Client: My target is a DUF6966 domain-containing protein from Gammaproteobacteria.

Its sequence is: MHPDIEALSKDLQVFIDFLLSVNEKHWAHWFEKNAELIRGSDFRGIEGILSSFGGMGSINDLVIHPINGHTITEEQIRTANITLGSLLSSVAGKTRKLYAEEIDARRRK

The starting minibinder, 81 residues long, is: SVPEEIVRYAPKDPEKQLKLLREAYSRVKDPQAKAGVSYLITIIERRGLKTFRLGEVERIALVLEPEAKEEFLRAMMEVMS

Co-folded model of the target and the binder:
């Protein structure tokens, strides 16, 4: 497996496990589906993850909070949302890098 | 329904909104009403540069029990007006 794909896949697993640990099933399922595509060398997985970052209702609007059904205490809200931001930033960075490399490769052909 | 005045009269500056939301948090007693205000605070703090929107207030109102909803909306009206 390409090292950059392996690194993204590891970050994705950490992120998915975090989402499940707080009962965020919707986004966990979405990222698992795209992680599977990425493990199979299907670029649609990269495109799927990138589509998560735009528009109303995107993952950038996600707040981990008991009001949204997340299984955390009030004292855990701040830490959970810091963790969300950190893991999401790492996934987004690696995903954008792979997208840019693929677009550059396509332009060379 | 949610009074649109909550959003219309809310300050445009996120830090000023946070001060008012913390005041609302101190006024409400019901744990669900406190959770509603806490959610708006969390949105601003997580996003850093944004203020809350009508849709977010409406979502809170949909999930709160009636007594908590009434207390939440009243406190929001009082601090934002």
């Amino acid at each position: 497996m390409h090292p950059d794909i392996e690194a993204l896949s590891k970050d994705l697993q950490v992120f998915i496990d975090f989402l499940l640990s707080v009962n965020e099933k919707h986004w966990a399922h979405w990222f698992e589906k795209n992680a599977e595509l990425i493990r199979g060398s299907d670029f649609r997985g990269i495109e799927g993850i990138l589509s998560s970052f735009g528009g109303m209702g995107s993952i950038n609007d996600l707040v981990i909070h008991p009001i949204n059904g997340h299984t955390i205490t009030e004292e855990q809200i701040r830490t959970a949302n810091i963790t969300l931001g950190s893991l999401l930033s790492s996934v987004a960075g690696k995903t954008r890098k792979l997208y840019a490399e693929e677009i550059d490769a396509r332009r060379r052909k | 329904s949610v009074p649109e005045e909550i959003v219309r009269y809310a300050p445009k500056d996120p830090e000023k909104q946070l001060k008012l939301l913390r005041e609302a948090y101190s006024r409400v007693k019901d744990p669900q009403a406190k959770a509603g205000v806490s959610y708006l605070i969390t949105i601003i703090e997580r996003r850093g540069l944004k203020t809350f929107r009508l849709g977010e207030v409406e979502r809170i109102a949909l999930v709160l029990e009636p007594e908590a909803k009434e207390e939440f909306l009243r406190a929001m009206m009082e601090v934002m007006s």

Where is the site?

Consultant: It centres on a target loop running from L62 to N68, with nearby helical residues including D61, E74, I77, N81 and L84. All structures and binding outcomes here are computed predictions, not measurements.

Client: The first step mutates the binder, R to K at position 46 and R to P at position 59. R46 hydrogen-bonds to the target's L62 backbone and lies against N81 and L84; R59 hydrogen-bonds to target N68. Would I regret ordering this?

Consultant: Probably; predicted binding gets far worse, with no reliable placement on the target. Proline may disrupt helix 4, but either mutation could be responsible. The parent sequence, meaning the best so far, stays.

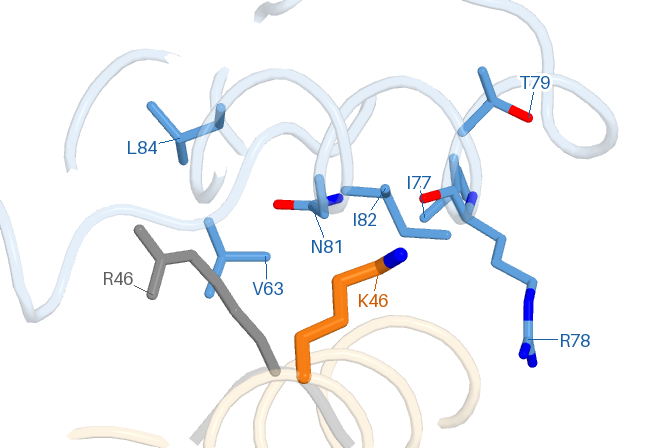
R to K at position 46, overlaid on the parent's pose near target N81 and L84, with the old side chain gray, the new orange and target residues blue. Each close-up shows one of several predicted models, with close polar atoms joined by dashes; the text goes by what most predictions agree on, which may be fewer bonds.

Client: Binder S38, in helix 3, hydrogen-bonds to target H65. Is S to D at position 38 a gain or a loss?

Consultant: Seemingly a large gain in predicted binding, so D38 joins the parent sequence. It keeps the H65 bond, while binder Y39 adds one to target N68. A carboxylate may suit histidine better than a hydroxyl does.

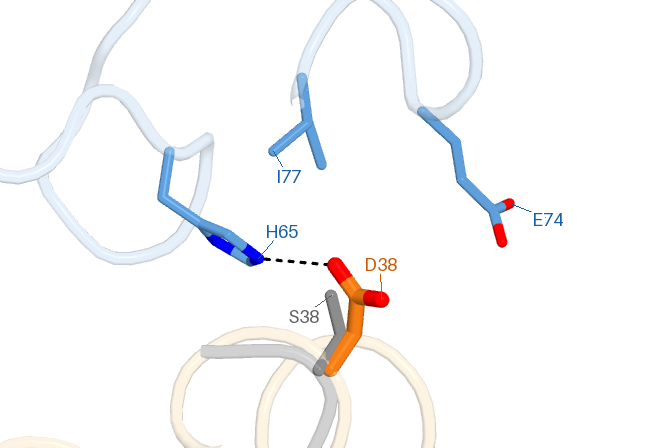
S to D at position 38, with target H65, E74 and I77.

Client: In this parent, R47 on helix 3 forms a salt bridge with target D61. Does R to M at position 47 lose affinity?

Consultant: Yes, predicted affinity falls sharply, and no dependable complex emerges. Uncharged methionine cannot form that bridge, which probably contributes.

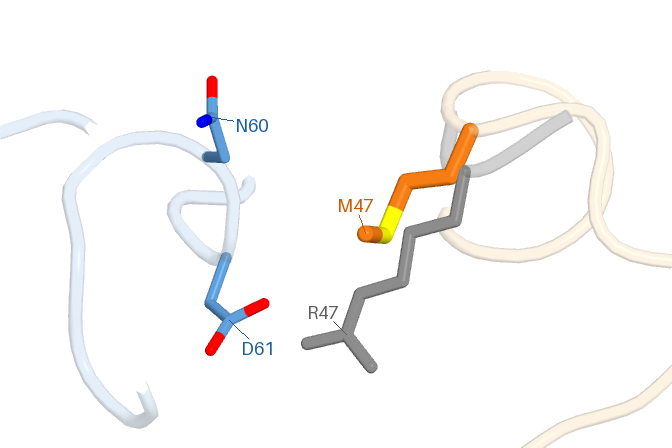
R to M at position 47, with target N60 and D61.

Client: Binder G36 only grazes target I67, while R59 bonds to target N68. Are G to D at position 36 and R to Q at position 59 likely to hurt the interaction?

Consultant: Yes, severely in the prediction, which leaves the binder's placement uncertain. Aspartate may crowd a spot where glycine fits, or glutamine may fall short of N68.

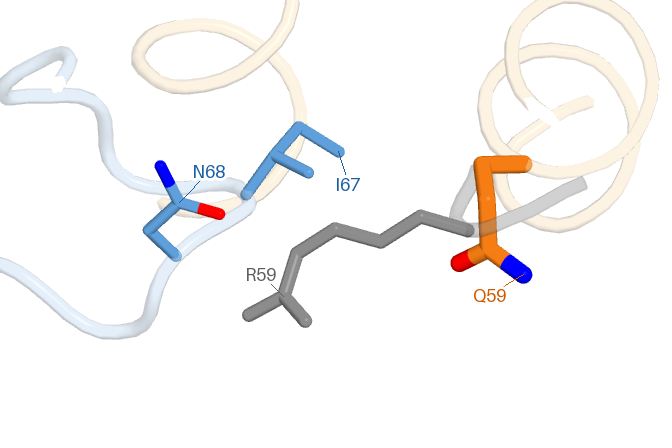
R to Q at position 59, overlaid on the parent's pose near target I67 and N68.

Client: Binder Y25, in helix 2, brushes target E74, and T42 rests against target V63 and I77. Good or bad for binding: Y to K at position 25 with T to S at position 42?

Consultant: Predicted to be very bad, with no trustworthy arrangement. Serine lacks threonine's methyl group and may pack less well, though the lysine could also be responsible.

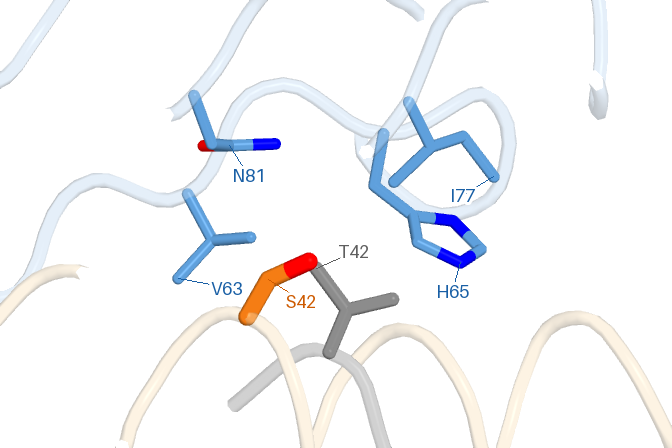
T to S at position 42, with target V63, H65 and I77.

Client: Would I regret ordering R to E at position 47 with L to K at position 64? R47 pairs with target D61, and L64, in a binder loop, skims target I67.

Consultant: Probably; modelled binding is much worse and the docking is unresolved. Glutamate would put a negative charge near D61, so repulsion is plausible, but the lysine's share is unknown.

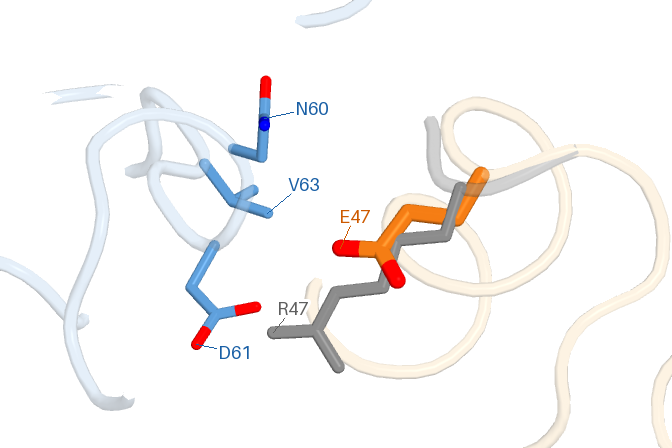
R to E at position 47, overlaid on the parent's pose near target N60, D61 and V63.

Client: T42 sits against target V63 and I77, and R46 against target N81 and L84. Is T to I at position 42 with R to E at position 46 a gain or a loss?

Consultant: Seemingly a large predicted loss, without a credible complex. Extra bulk at 42 or reversed charge at 46 might unseat this face of helix 3.

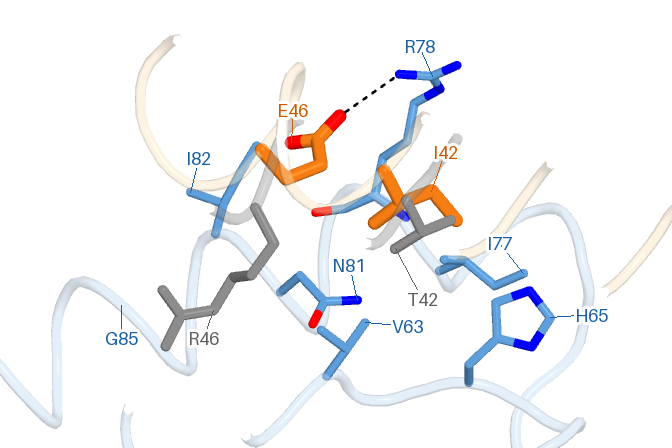
T to I at position 42 and R to E at position 46, with target V63, I77 and N81.

Client: On binder helix 4, I60 lightly meets target I67, and the binder's V63 packs against it. Does I to F at position 60 with V to F at position 63 lose affinity?

Consultant: Yes, a great deal by prediction, and no clear binding mode remains. The paired aromatic rings may be too bulky for the space around I67.

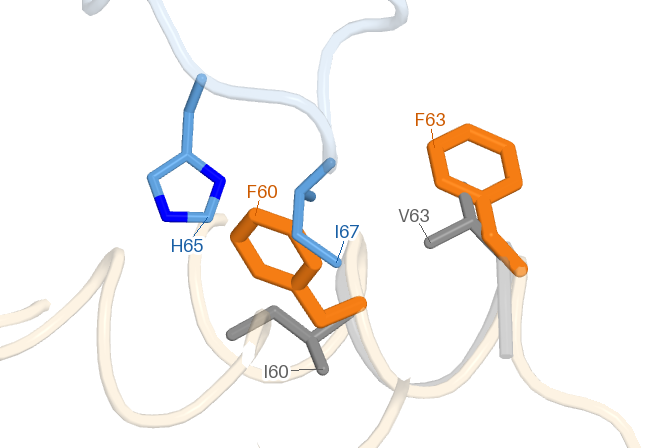
I to F at position 60 and V to F at position 63, overlaid on the parent's pose near target H65 and I67.

Client: D38 bonds to target H65, and T42 contacts target V63 and I77. Would D to E at position 38 with T to K at position 42 hurt?

Consultant: Yes, it is expected to hurt badly, and the geometry is uncertain. Glutamate may overshoot H65, or lysine may bury a charge against nonpolar side chains.

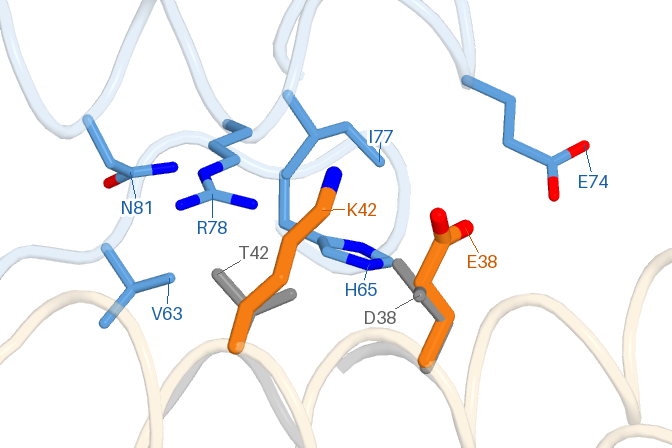
D to E at position 38 and T to K at position 42, overlaid on the parent's pose near target V63, H65 and I77.

Client: Good or bad for binding: R to L at position 46 alone, where the arginine lies along target N81 and L84?

Consultant: Bad, according to the prediction. L46 retains only N81. Binder T42 also loses its packing with target V63 and I77, and Y39 its bond to target N68, suggesting that the long arginine helps seat the rest of the helix.

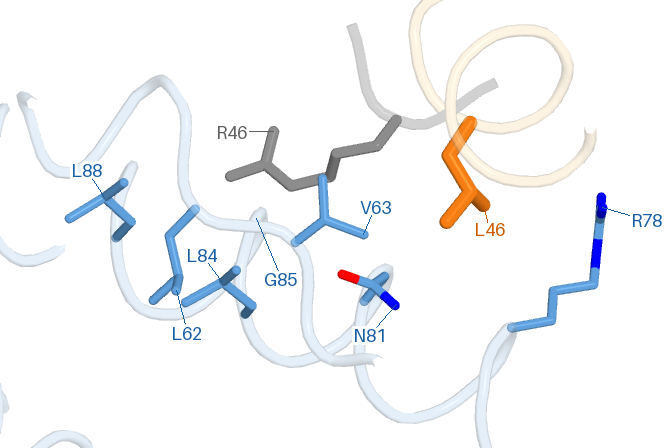
R to L at position 46, with target N81 and L84.

Client: Binder I43 hardly reaches target V63, and R46 contacts target N81 and L84. Would I regret I to R at position 43 with R to E at position 46?

Consultant: Probably; computed binding is far worse. R43 meets target V63 and forms a salt bridge with D61, while E46 forms one with target R78. But the binder shifts, losing the bridge from R47 to target D61 and the bond from Y39 to target N68. The new charge pairs apparently cannot compensate.

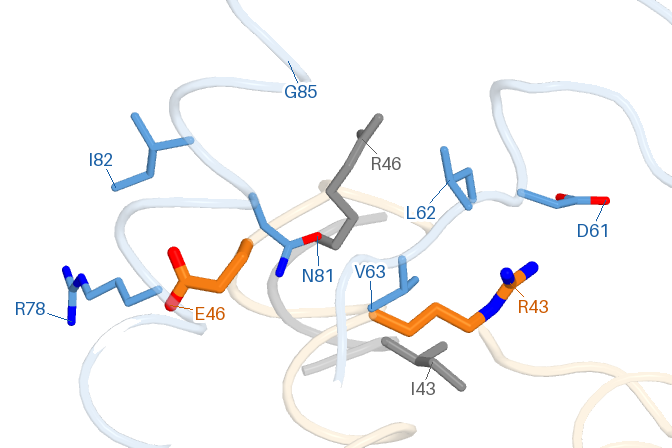
I to R at position 43 and R to E at position 46, with target D61, V63 and R78.

Client: R59 bonds to target N68, and L64 just reaches target I67. In your view, is R to L at position 59 with L to F at position 64 a gain or a loss?

Consultant: A heavy predicted loss, with no settled placement. Leucine's side chain cannot hydrogen-bond to N68. That may matter, although each replacement of R59 so far comes with another mutation.

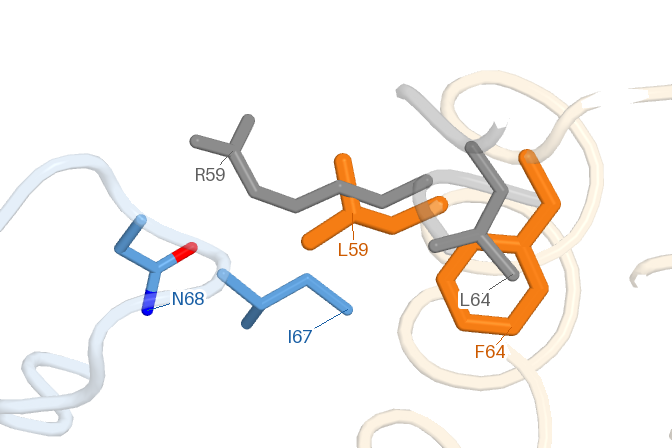
R to L at position 59 and L to F at position 64, with target I67 and N68.

Client: R46 lies against target N81 and L84, and binder V63 against target I67. Does R to M at position 46 with V to R at position 63 lose affinity?

Consultant: Yes, modelled affinity drops steeply. M46 contacts target R78, N81 and I82. R63 bonds to target N68, but binder Y39 and R59 lose their bonds to it, so the new arginine may be displacing better partners.

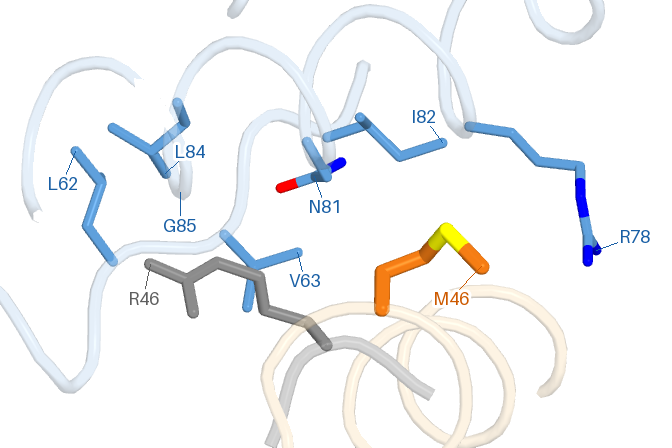
R to M at position 46, with target R78, N81 and I82.

Client: Is R to Y at position 47 likely to hurt the interaction? That arginine pairs with target D61.

Consultant: Yes, it is predicted to hurt greatly. Y47 hydrogen-bonds to the backbone of target N60, D61 and L62 and rests against target V63. Those contacts alone don't explain the drop; as with methionine, the missing positive charge may.

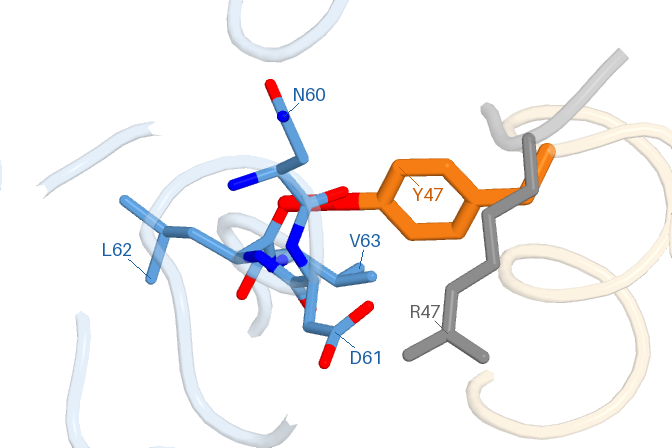
R to Y at position 47, with target N60, D61, L62 and V63.

Client: Binder A35, in helix 3, touches target I67, while binder L62, in helix 4, has no consistent target contact. Good or bad: A to L at position 35 with L to R at position 62?

Consultant: Good for predicted binding, and both enter the parent sequence. L35 packs against target H65, P66 and E74, while R62 finds no regular partner. The larger nonpolar surface may explain the gain, though neither mutation is tested alone. It comes despite binder D38 nearing the like-charged target E74, and R47 trading its salt bridge with target D61 for packing.

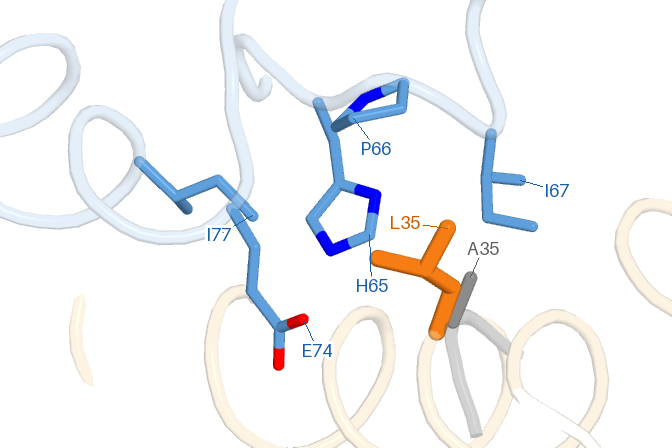
A to L at position 35, with target H65, P66 and E74.

Client: Would I regret ordering I to A at position 43 with I to A at position 60? These isoleucines only graze target V63 and I67, respectively.

Consultant: No, predicted binding improves, and both are carried forward. The alanines also make little contact. Binder R46 gains a bond to the target's I59 backbone and D38 is no longer close to target E74, though R47 loses a bond to the target's D61 backbone. Smaller side chains perhaps let the helices settle better.

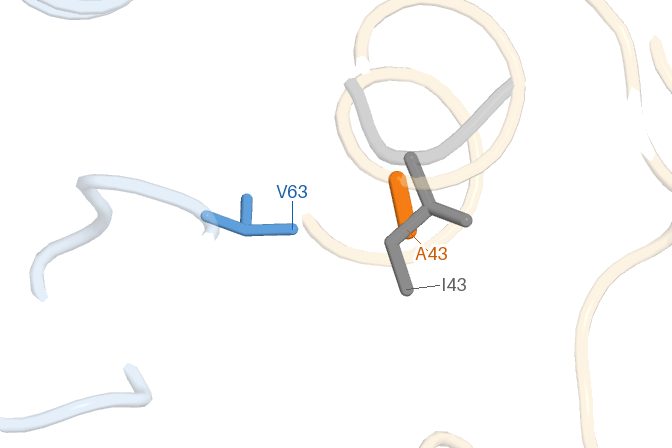
I to A at position 43, with target V63.

Client: Binder A60 now skims target I67. Does A to P at position 60 lose affinity?

Consultant: No, predicted affinity is roughly preserved, and the parent sequence keeps alanine. P60 packs against I67, while Y39 loses its bond to target N68; the effects may cancel.

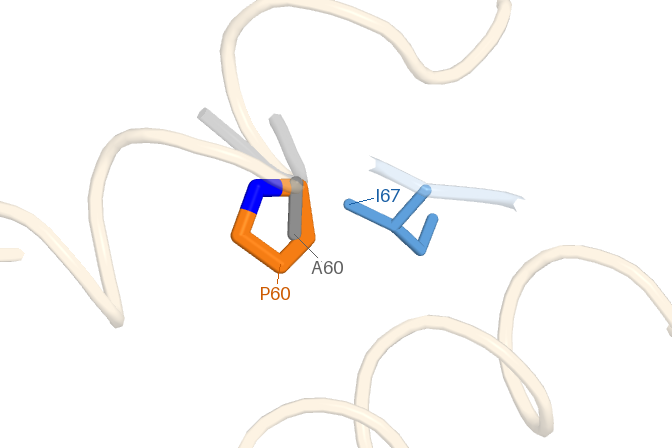
A to P at position 60, with target I67.

Client: R46 now bonds to the backbone of target I59 and L62 and contacts target V63 and L84; A60 brushes target I67. Would R to Y at position 46 with A to M at position 60 hurt?

Consultant: Yes, modelled binding is worse. M60 packs against I67, but Y46 lies against target R78 and I82 instead, and Y39 loses its bond to target N68. Giving up arginine's backbone bonds is a plausible cost.

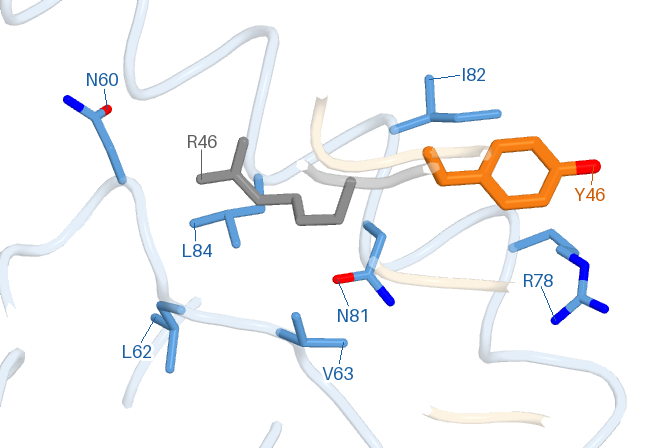
R to Y at position 46, with target L62, R78 and I82.

Client: Good or bad for binding: R to W at position 46 with L to I at position 64? R46 has those same backbone bonds, and L64 grazes target I67.

Consultant: Bad, as predicted here. I64 remains marginal, W46 rests on target R78 and I82, and Y39 again loses its bond to target N68. Aromatic packing seems a poor substitute for arginine's hydrogen bonds, though this pair doesn't isolate it.

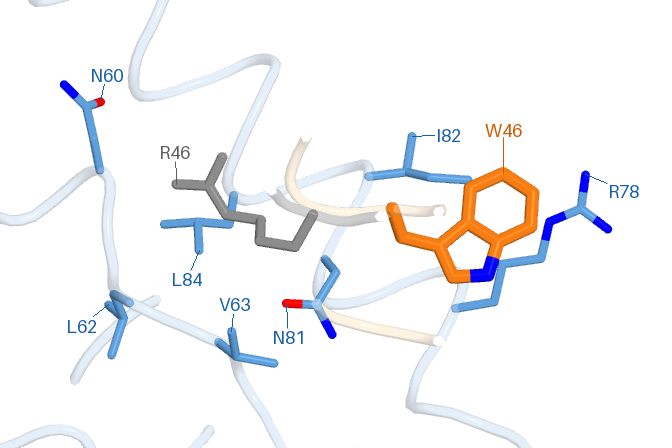
R to W at position 46, with target L62, R78 and I82.

Client: Which design ranks best overall?

Consultant: The best in the predictions is: SVPEEIVRYAPKDPEKQLKLLREAYSRVKDPQAKLGVDYLITAIERRGLKTFRLGEVERAARVLEPEAKEEFLRAMMEVMS

It carries A to L at position 35, S to D at position 38, I to A at positions 43 and 60, and L to R at position 62. Its predicted binding is far better than the start's, and its interface is modelled with confidence.

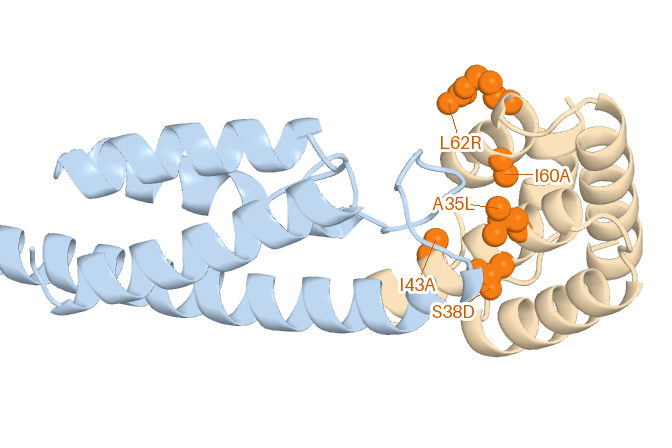
The whole final complex, target pale blue and binder pale orange, with side chains that differ from the start as orange spheres.

Client: So what does this target want from a binder?

Consultant: The predictions favor a helix 3 that grips the target loop. Aspartate at 38, bonding to target H65, is the one gain shown by a single mutation. Leucine at 35 covers target H65, P66 and E74. Y39, never varied, lies along the loop and bonds to target H65 and N68, while compact T42 fits against target V63 and I77. Arginine at 46 reaches the target backbone at I59 and L62, and every variant replacing it ranks lower.

They also favor positive charge near target D61. Replacing R47 fares poorly, although binder R53 supplies the salt bridge in the final complex. On helix 4, R59 bonds to target N68 and the binder's V63 meets target I67; from helix 2, Y25 bonds to target E74. Alanines at 43 and 60 are favored as a pair.

The predictions argue against acidic residues at 46 or 47, lysine at 42 and bulky residues at 63, though these warnings come from paired mutations. They also discourage adding contacts at the expense of the existing bonds to the target loop.